# Fitting a minibinder to nucleoside diphosphate kinase

A histidine that ferries phosphate between nucleotides marks the active site of bacterial nucleoside diphosphate kinase. A 70-residue helical minibinder was modelled against the surface around it. However plausible they seem, the structures and binding effects described here were computed, never measured.

Target sequence: MEKTLVLVKPDAFKAHHTGDIVKRYEDEGLQLLAMRMMKMTKEVAAKHYEEHIGRPYYGELETFMTSGPIVAMVLAGEGAIAKVREINGKTDPAEAAEGTIRKLYAASKGENAVHASDSPESAAREIHIFFNETEIFD

Starting binder: QRRRRYSRAEVEAIRADYARMRRAKLRRRARAAGESDEAEIERMVEEEIREYDSDEEQLVDYILSQLLEQ

Backbone model:
């Protein structure tokens, strides 16, 4: 069954949307296989954003994603990667369709509530950054 | 990694560099999926960019807007 990584970002966590977001994914038929509240350390950020290291904006990216708690999760389902991206909506909440997570909960394009893996290759890499195999209940 | 202000031209150059990186990543993905025809690879890349926002691209755009001079 296809798996994807999802993060509730610091903005959505601070605004108390974590429960509603997790419920929305389960209501859509996705299986929750792992979940952890954590603070993204600089080390985890460097792994997640490895392609951005050395770029002029990297420090600000690191600062935002390490600014407060996140909730990391592994979701599974048929076509889960595409399905989660549809549920999340467009990354700019002003352009996100009604009823999507970003339309409901995101404050701006920079504070857009959630992250989700964009391909099977990305999902496999990202899941391994946040979870050990023993923490995934598949 | 230090906070700086950037001119509009510098911001556009950084955006262009990010766009090149994203396209290279998408080309690599298409090849890993078994496609070897360069014209089809480019069509797949353009379709992905047209159909899907990148979470990372929007966050990068936002950050750059905060770093822009005045």

Each variant was made from, and compared with, the incumbent, meaning the best design up to that point. All replacements were in the binder.

## The third helix and the loop before it

The first variant paired Y62W with Q66R. Binder Tyr62 lay against target Gly110, while Gln66 had no lasting partner. Computed binding hardly moved, and the starting design stayed. Trp62 additionally reached target Phe64 and Glu111, to no evident benefit, and Arg66 remained unengaged.

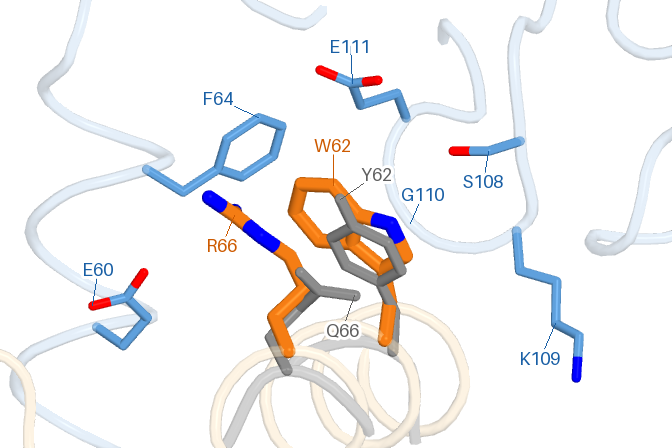
Y62W and Q66R near target Phe64, Gly110 and Glu111, with old side chains gray, new ones orange and target residues blue. Throughout, dashed lines are the polar contacts of just the one model drawn; the text goes by what most predictions agree on, which may be fewer bonds.

S54D replaced a loop serine that grazed target Thr91. The modelled interface improved, making this the incumbent. Asp54 sat near target Asp118, a like-charge pairing that does not explain the gain. Shifts elsewhere may have helped, including a new salt bridge from binder Lys25 to that same Asp118.

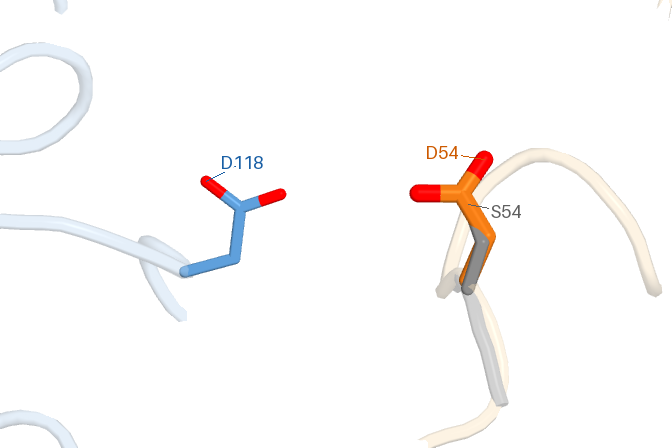
S54D beside target Asp118.

E56D and Q58G came together in the third helix. Binder Glu56 had touched target Tyr49 and hydrogen-bonded to His115, while binder Gln58 rested on target Thr91 and Lys109. The variant was predicted to bind better, and both replacements were kept. The shorter Asp56 retained Tyr49 and formed a salt bridge with target Lys9, whereas Gly58 made little contact. Either charge pairing or reduced crowding could have been responsible.

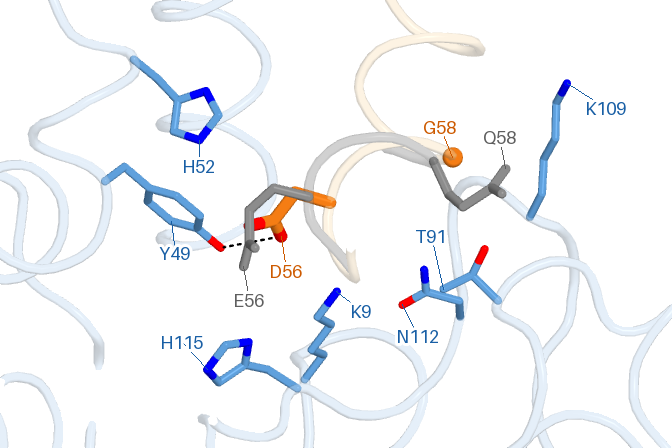
E56D and Q58G among target Lys9, Tyr49, Thr91, Lys109 and His115.

D53E lengthened a loop aspartate that hydrogen-bonded to both the backbone and side chain of target Thr91. Computed binding went down sharply, and the variant was dropped. It could not be placed reliably on the target, so its contacts were unknown. Perhaps the extra methylene spoiled the hydrogen-bond geometry.

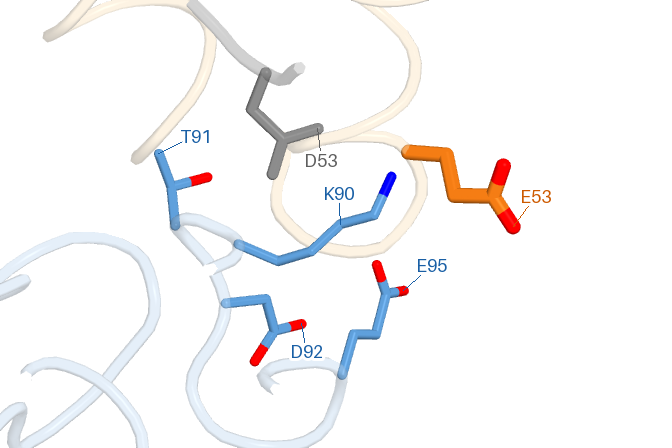
D53E, laid onto the earlier design's pose, near target Thr91 and Glu95.

## Where the first and third helices meet the target

V60F put an aromatic ring in place of a valine that leaned on target Tyr57. This was far inferior by the score and was discarded. Phe60 still met Tyr57, but binder Asp55 lost a backbone hydrogen bond to target Asn112, suggesting that the ring disturbed the nearby loop.

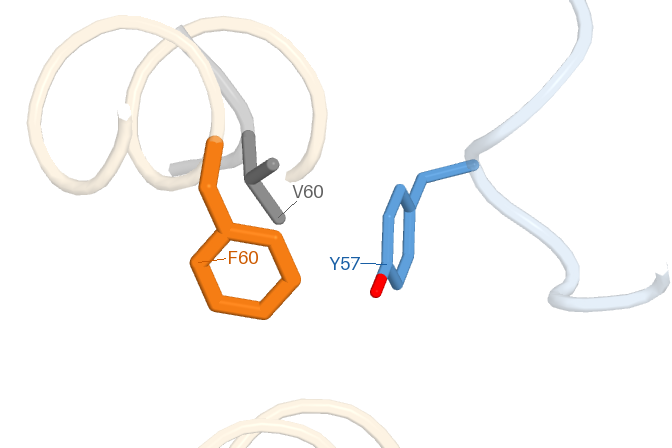
V60F beside target Tyr57.

In the first helix, R28Q neutralized an arginine salt-bridged to target Glu51. Predicted binding was essentially unchanged, so the incumbent stood. Gln28 found no steady partner, but binder Lys25 took up a bridge to Glu51, possibly compensating.

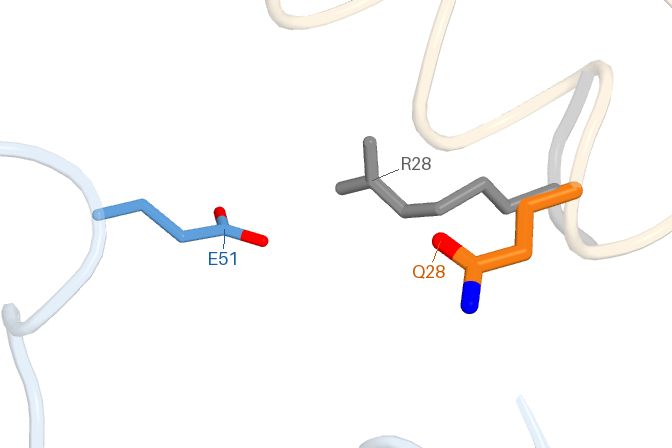
R28Q beside target Glu51.

V60W returned to the valine against target Tyr57. The modelled interface deteriorated, and valine stayed. Trp60 kept the Tyr57 contact, while binder Tyr18 lost its own. Both aromatics apparently fitted poorly, though size alone could not be the reason, because the larger tryptophan cost less than phenylalanine.

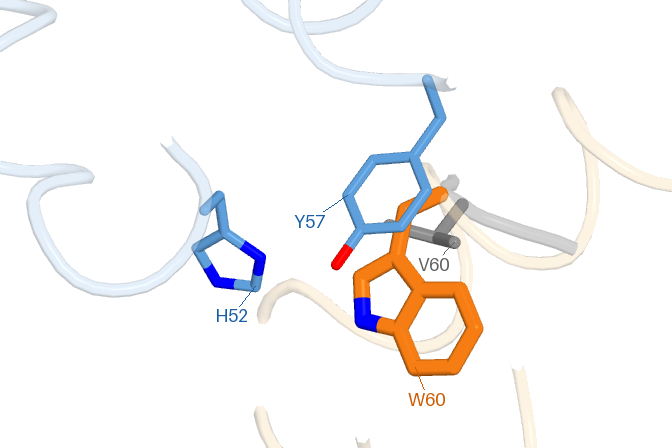
V60W near target His52 and Tyr57.

## The central loop and its flanks

D55P removed a well-connected aspartate, which had a salt bridge to target Arg102 and hydrogen bonds to Asn112, His115 and Ala116. Computed binding went up, and the variant became the incumbent. Pro55 simply rested on target Asp118, while binder Lys25 gained a bridge to target Glu51 and binder Arg29 bonded to target Ser119 and Glu121. Proline restricts the backbone and may have held the loop in a shape that suited these contacts.

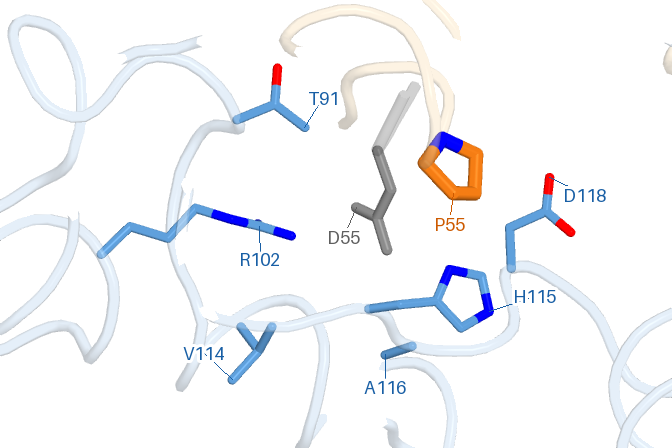
D55P among target Arg102, His115, Ala116 and Asp118.

Y62W and Q66R were then retried, with binder Tyr62 now touching target Lys109 and Gly110, and Gln66 still free. The pair was computed to be neutral and was left behind. Trp62 added target Glu111 and Arg66 found nothing, so the extra surface seemed to matter little.

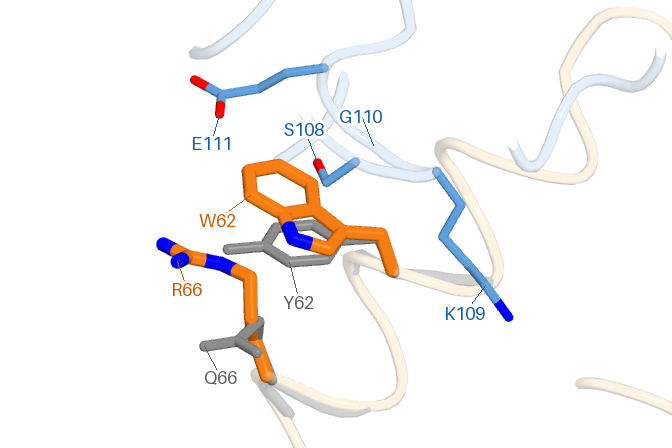
Y62W and Q66R near target Lys109, Gly110 and Glu111.

Another variant combined R29N with Y62F. Binder Arg29 had bridged to target Asp118 and Glu121 and hydrogen-bonded to Ser119 and Ser122; binder Tyr62 lay on target Lys109 and Gly110. It was predicted to bind worse and was set aside. Asn29 kept only Ser119, and Phe62 only Gly110. Losing a positive charge beside an acidic patch was a plausible cause, although neither replacement was tested alone.

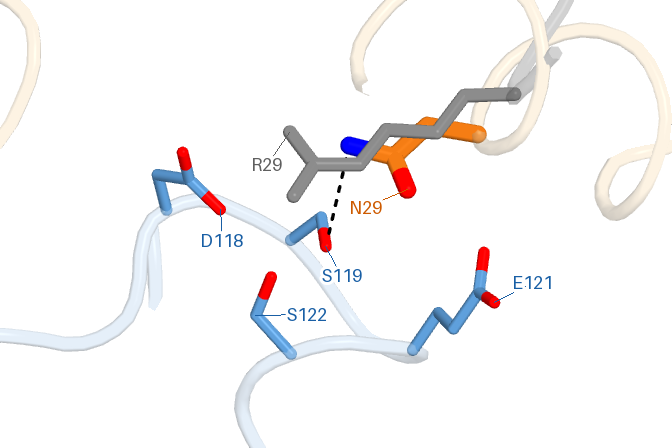
R29N facing target Asp118, Ser119, Glu121 and Ser122.

## Along the target's Lys109 loop and Glu60 helix

Y62W by itself enlarged the ring lying on target Lys109 and Gly110. The score was about level, leaving the incumbent in place. Trp62 had the same partners, suggesting that tyrosine already covered the useful surface.

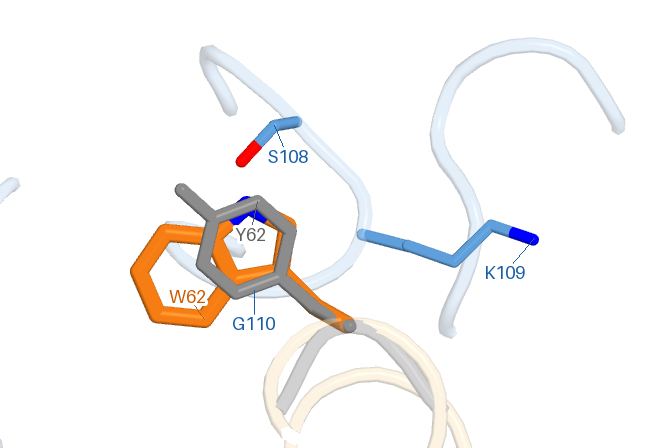
Y62W beside target Lys109 and Gly110.

G58S was next combined with Y62W. The backbone of binder Gly58 hydrogen-bonded to target Thr91, and binder Tyr62 touched target Lys109 and Gly110. The modelled interface held roughly steady, and neither replacement was adopted. Trp62 kept those neighbours, and Ser58 bonded to the backbones of Thr91 and Lys109. Binder Leu59 lost its backbone bond to Lys109, so gains and losses may have cancelled.

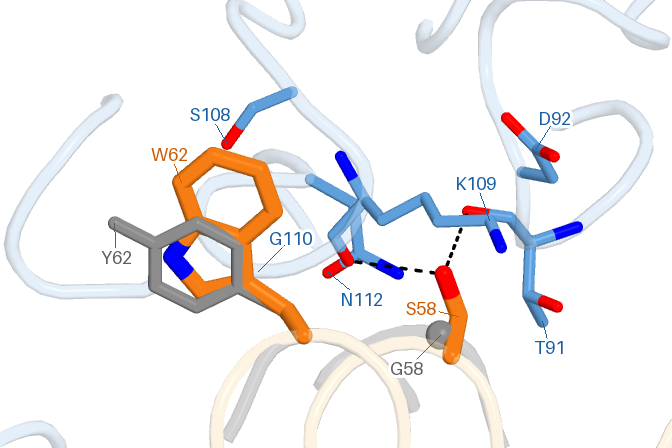
G58S and Y62W near target Thr91, Lys109 and Gly110.

Y18F and I63Y altered a tyrosine on target His52 and an isoleucine nestled against target Tyr57, Glu60 and Leu61. Computed binding stayed much the same, and the incumbent remained. Phe18 still met His52, hinting that the hydroxyl was dispensable. Tyr63 lost Tyr57, perhaps offset by binder Leu67 reaching target Pro56.

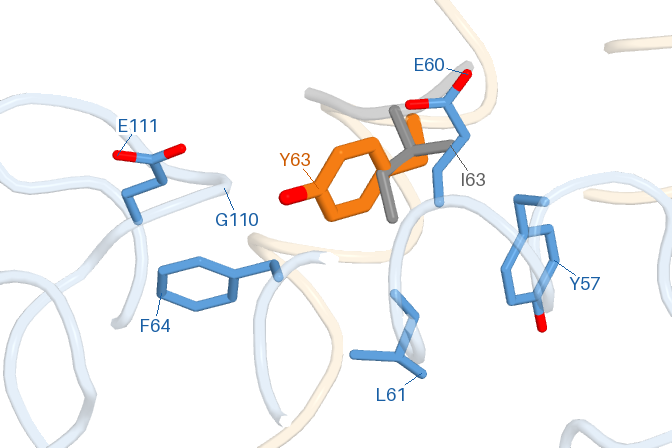
I63Y among target Tyr57, Glu60 and Leu61.

Near the binder's amino terminus, R3P replaced an arginine that only brushed target Glu60. There was no appreciable predicted effect, and arginine was retained. Pro3 settled against Glu60, but this peripheral contact probably contributed little.

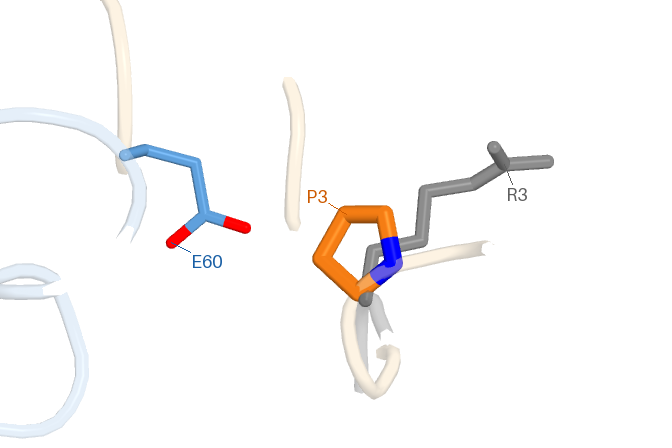
R3P beside target Glu60.

## Around target Thr91 and Asp118

D53W exchanged the aspartate hydrogen-bonded to target Thr91 and, through its backbone, to Arg85. The replacement was computed to be strongly unfavorable and was rejected. Trp53 made only glancing contact with Thr91. Together with D53E, this suggested that the position needed both aspartate's hydrogen bonding and its short reach.

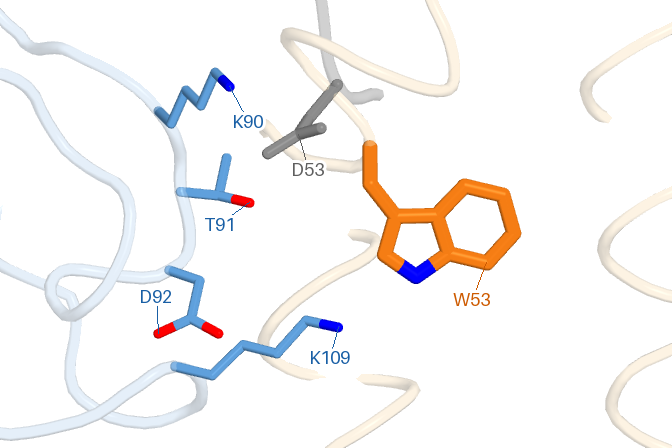
D53W near target Lys90, Thr91 and Asp92.

G58W added a large side chain where glycine's backbone bonded to target Thr91. The modelled interface deteriorated greatly, so glycine stayed. Trp58 pressed on target Thr91 and Lys109 without that bond, and contacts along the binder's first helix rearranged. There seemed to be room here for serine but not for an indole ring.

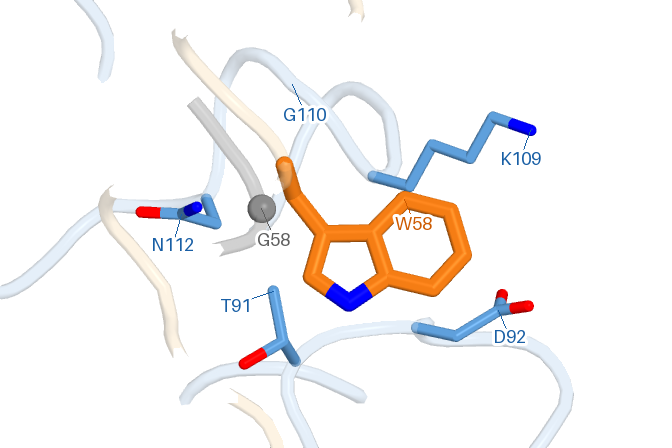
G58W near target Thr91, Lys109 and Asn112.

K25R swapped one positive side chain for another where lysine bridged to target Glu51 and Asp118. The variant roughly tied by the score and was not carried forward. Arg25 preserved those bridges, implying that charge mattered more than shape.

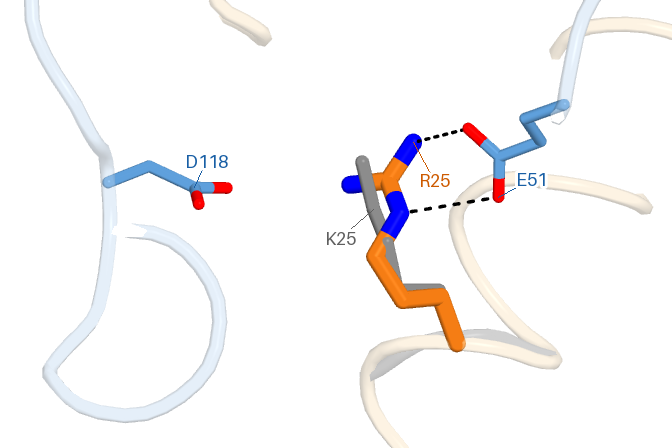
K25R with target Glu51 and Asp118.

Y18L and R29K changed the tyrosine on target His52 and the arginine engaging target Asp118, Ser119, Glu121 and Ser122. The pair was predicted to bind far worse and was discarded. Leu18 left His52 for target Arg55 and Tyr57. Lys29 kept Ser119 and bonded to Asp118's backbone, but lost the salt bridges and sat near the target's positive Arg85. The missing ring, the missing guanidinium group or both could have been to blame.

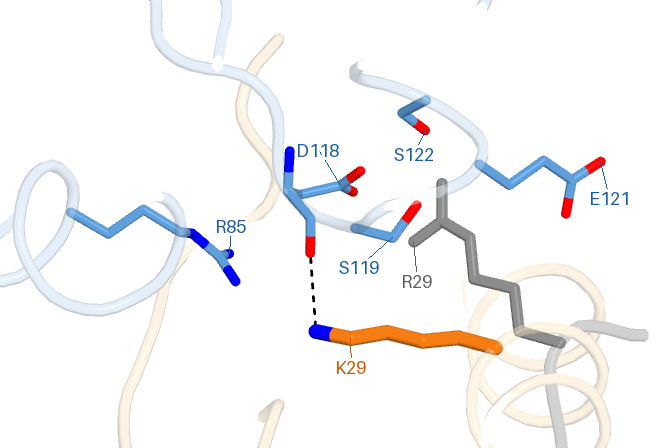
R29K among target Arg85, Asp118, Ser119 and Glu121.

## The whole interface

The best design overall carried S54D, D55P, E56D and Q58G. It was predicted to bind far better than the start, and its interface was modelled with confidence.

Final binder: QRRRRYSRAEVEAIRADYARMRRAKLRRRARAAGESDEAEIERMVEEEIREYDDPDEGLVDYILSQLLEQ

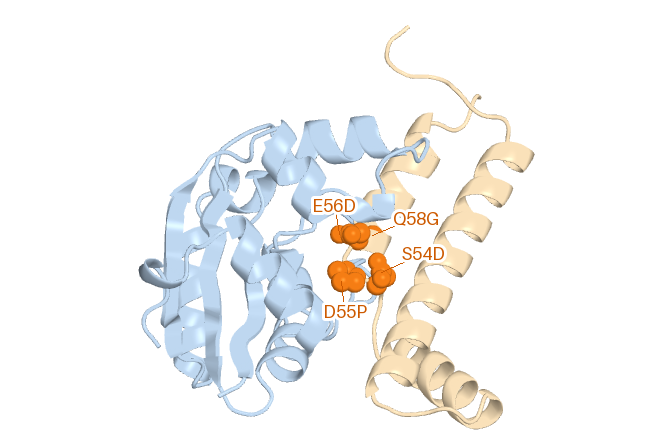
The final complex, with the target pale blue, the binder pale orange and side chains that differ from the start as orange spheres.

The predictions favored a compact binder loop and helix start: Asp53 bonded to target Thr91, then Asp54 and Pro55, with Asp56 and Gly58 supported only as a pair. Serine appeared tolerable at 58. Further along, they favored the small hydrophobic Val60 against target Tyr57, with binder Leu59 and Ile63 covering target Leu61.

On the binder's first helix, the modelled interface did best with lysine or arginine at 25, between target Glu51 and Asp118. Paired replacements pointed less firmly to Arg29 for the target's Asp118 and Glu121, and to an aromatic ring at 18 for target His52.

The predictions argued against glutamate or tryptophan at binder position 53, tryptophan at 58 and large aromatics at 60, while enlarging the ring at 62 brought no computed gain.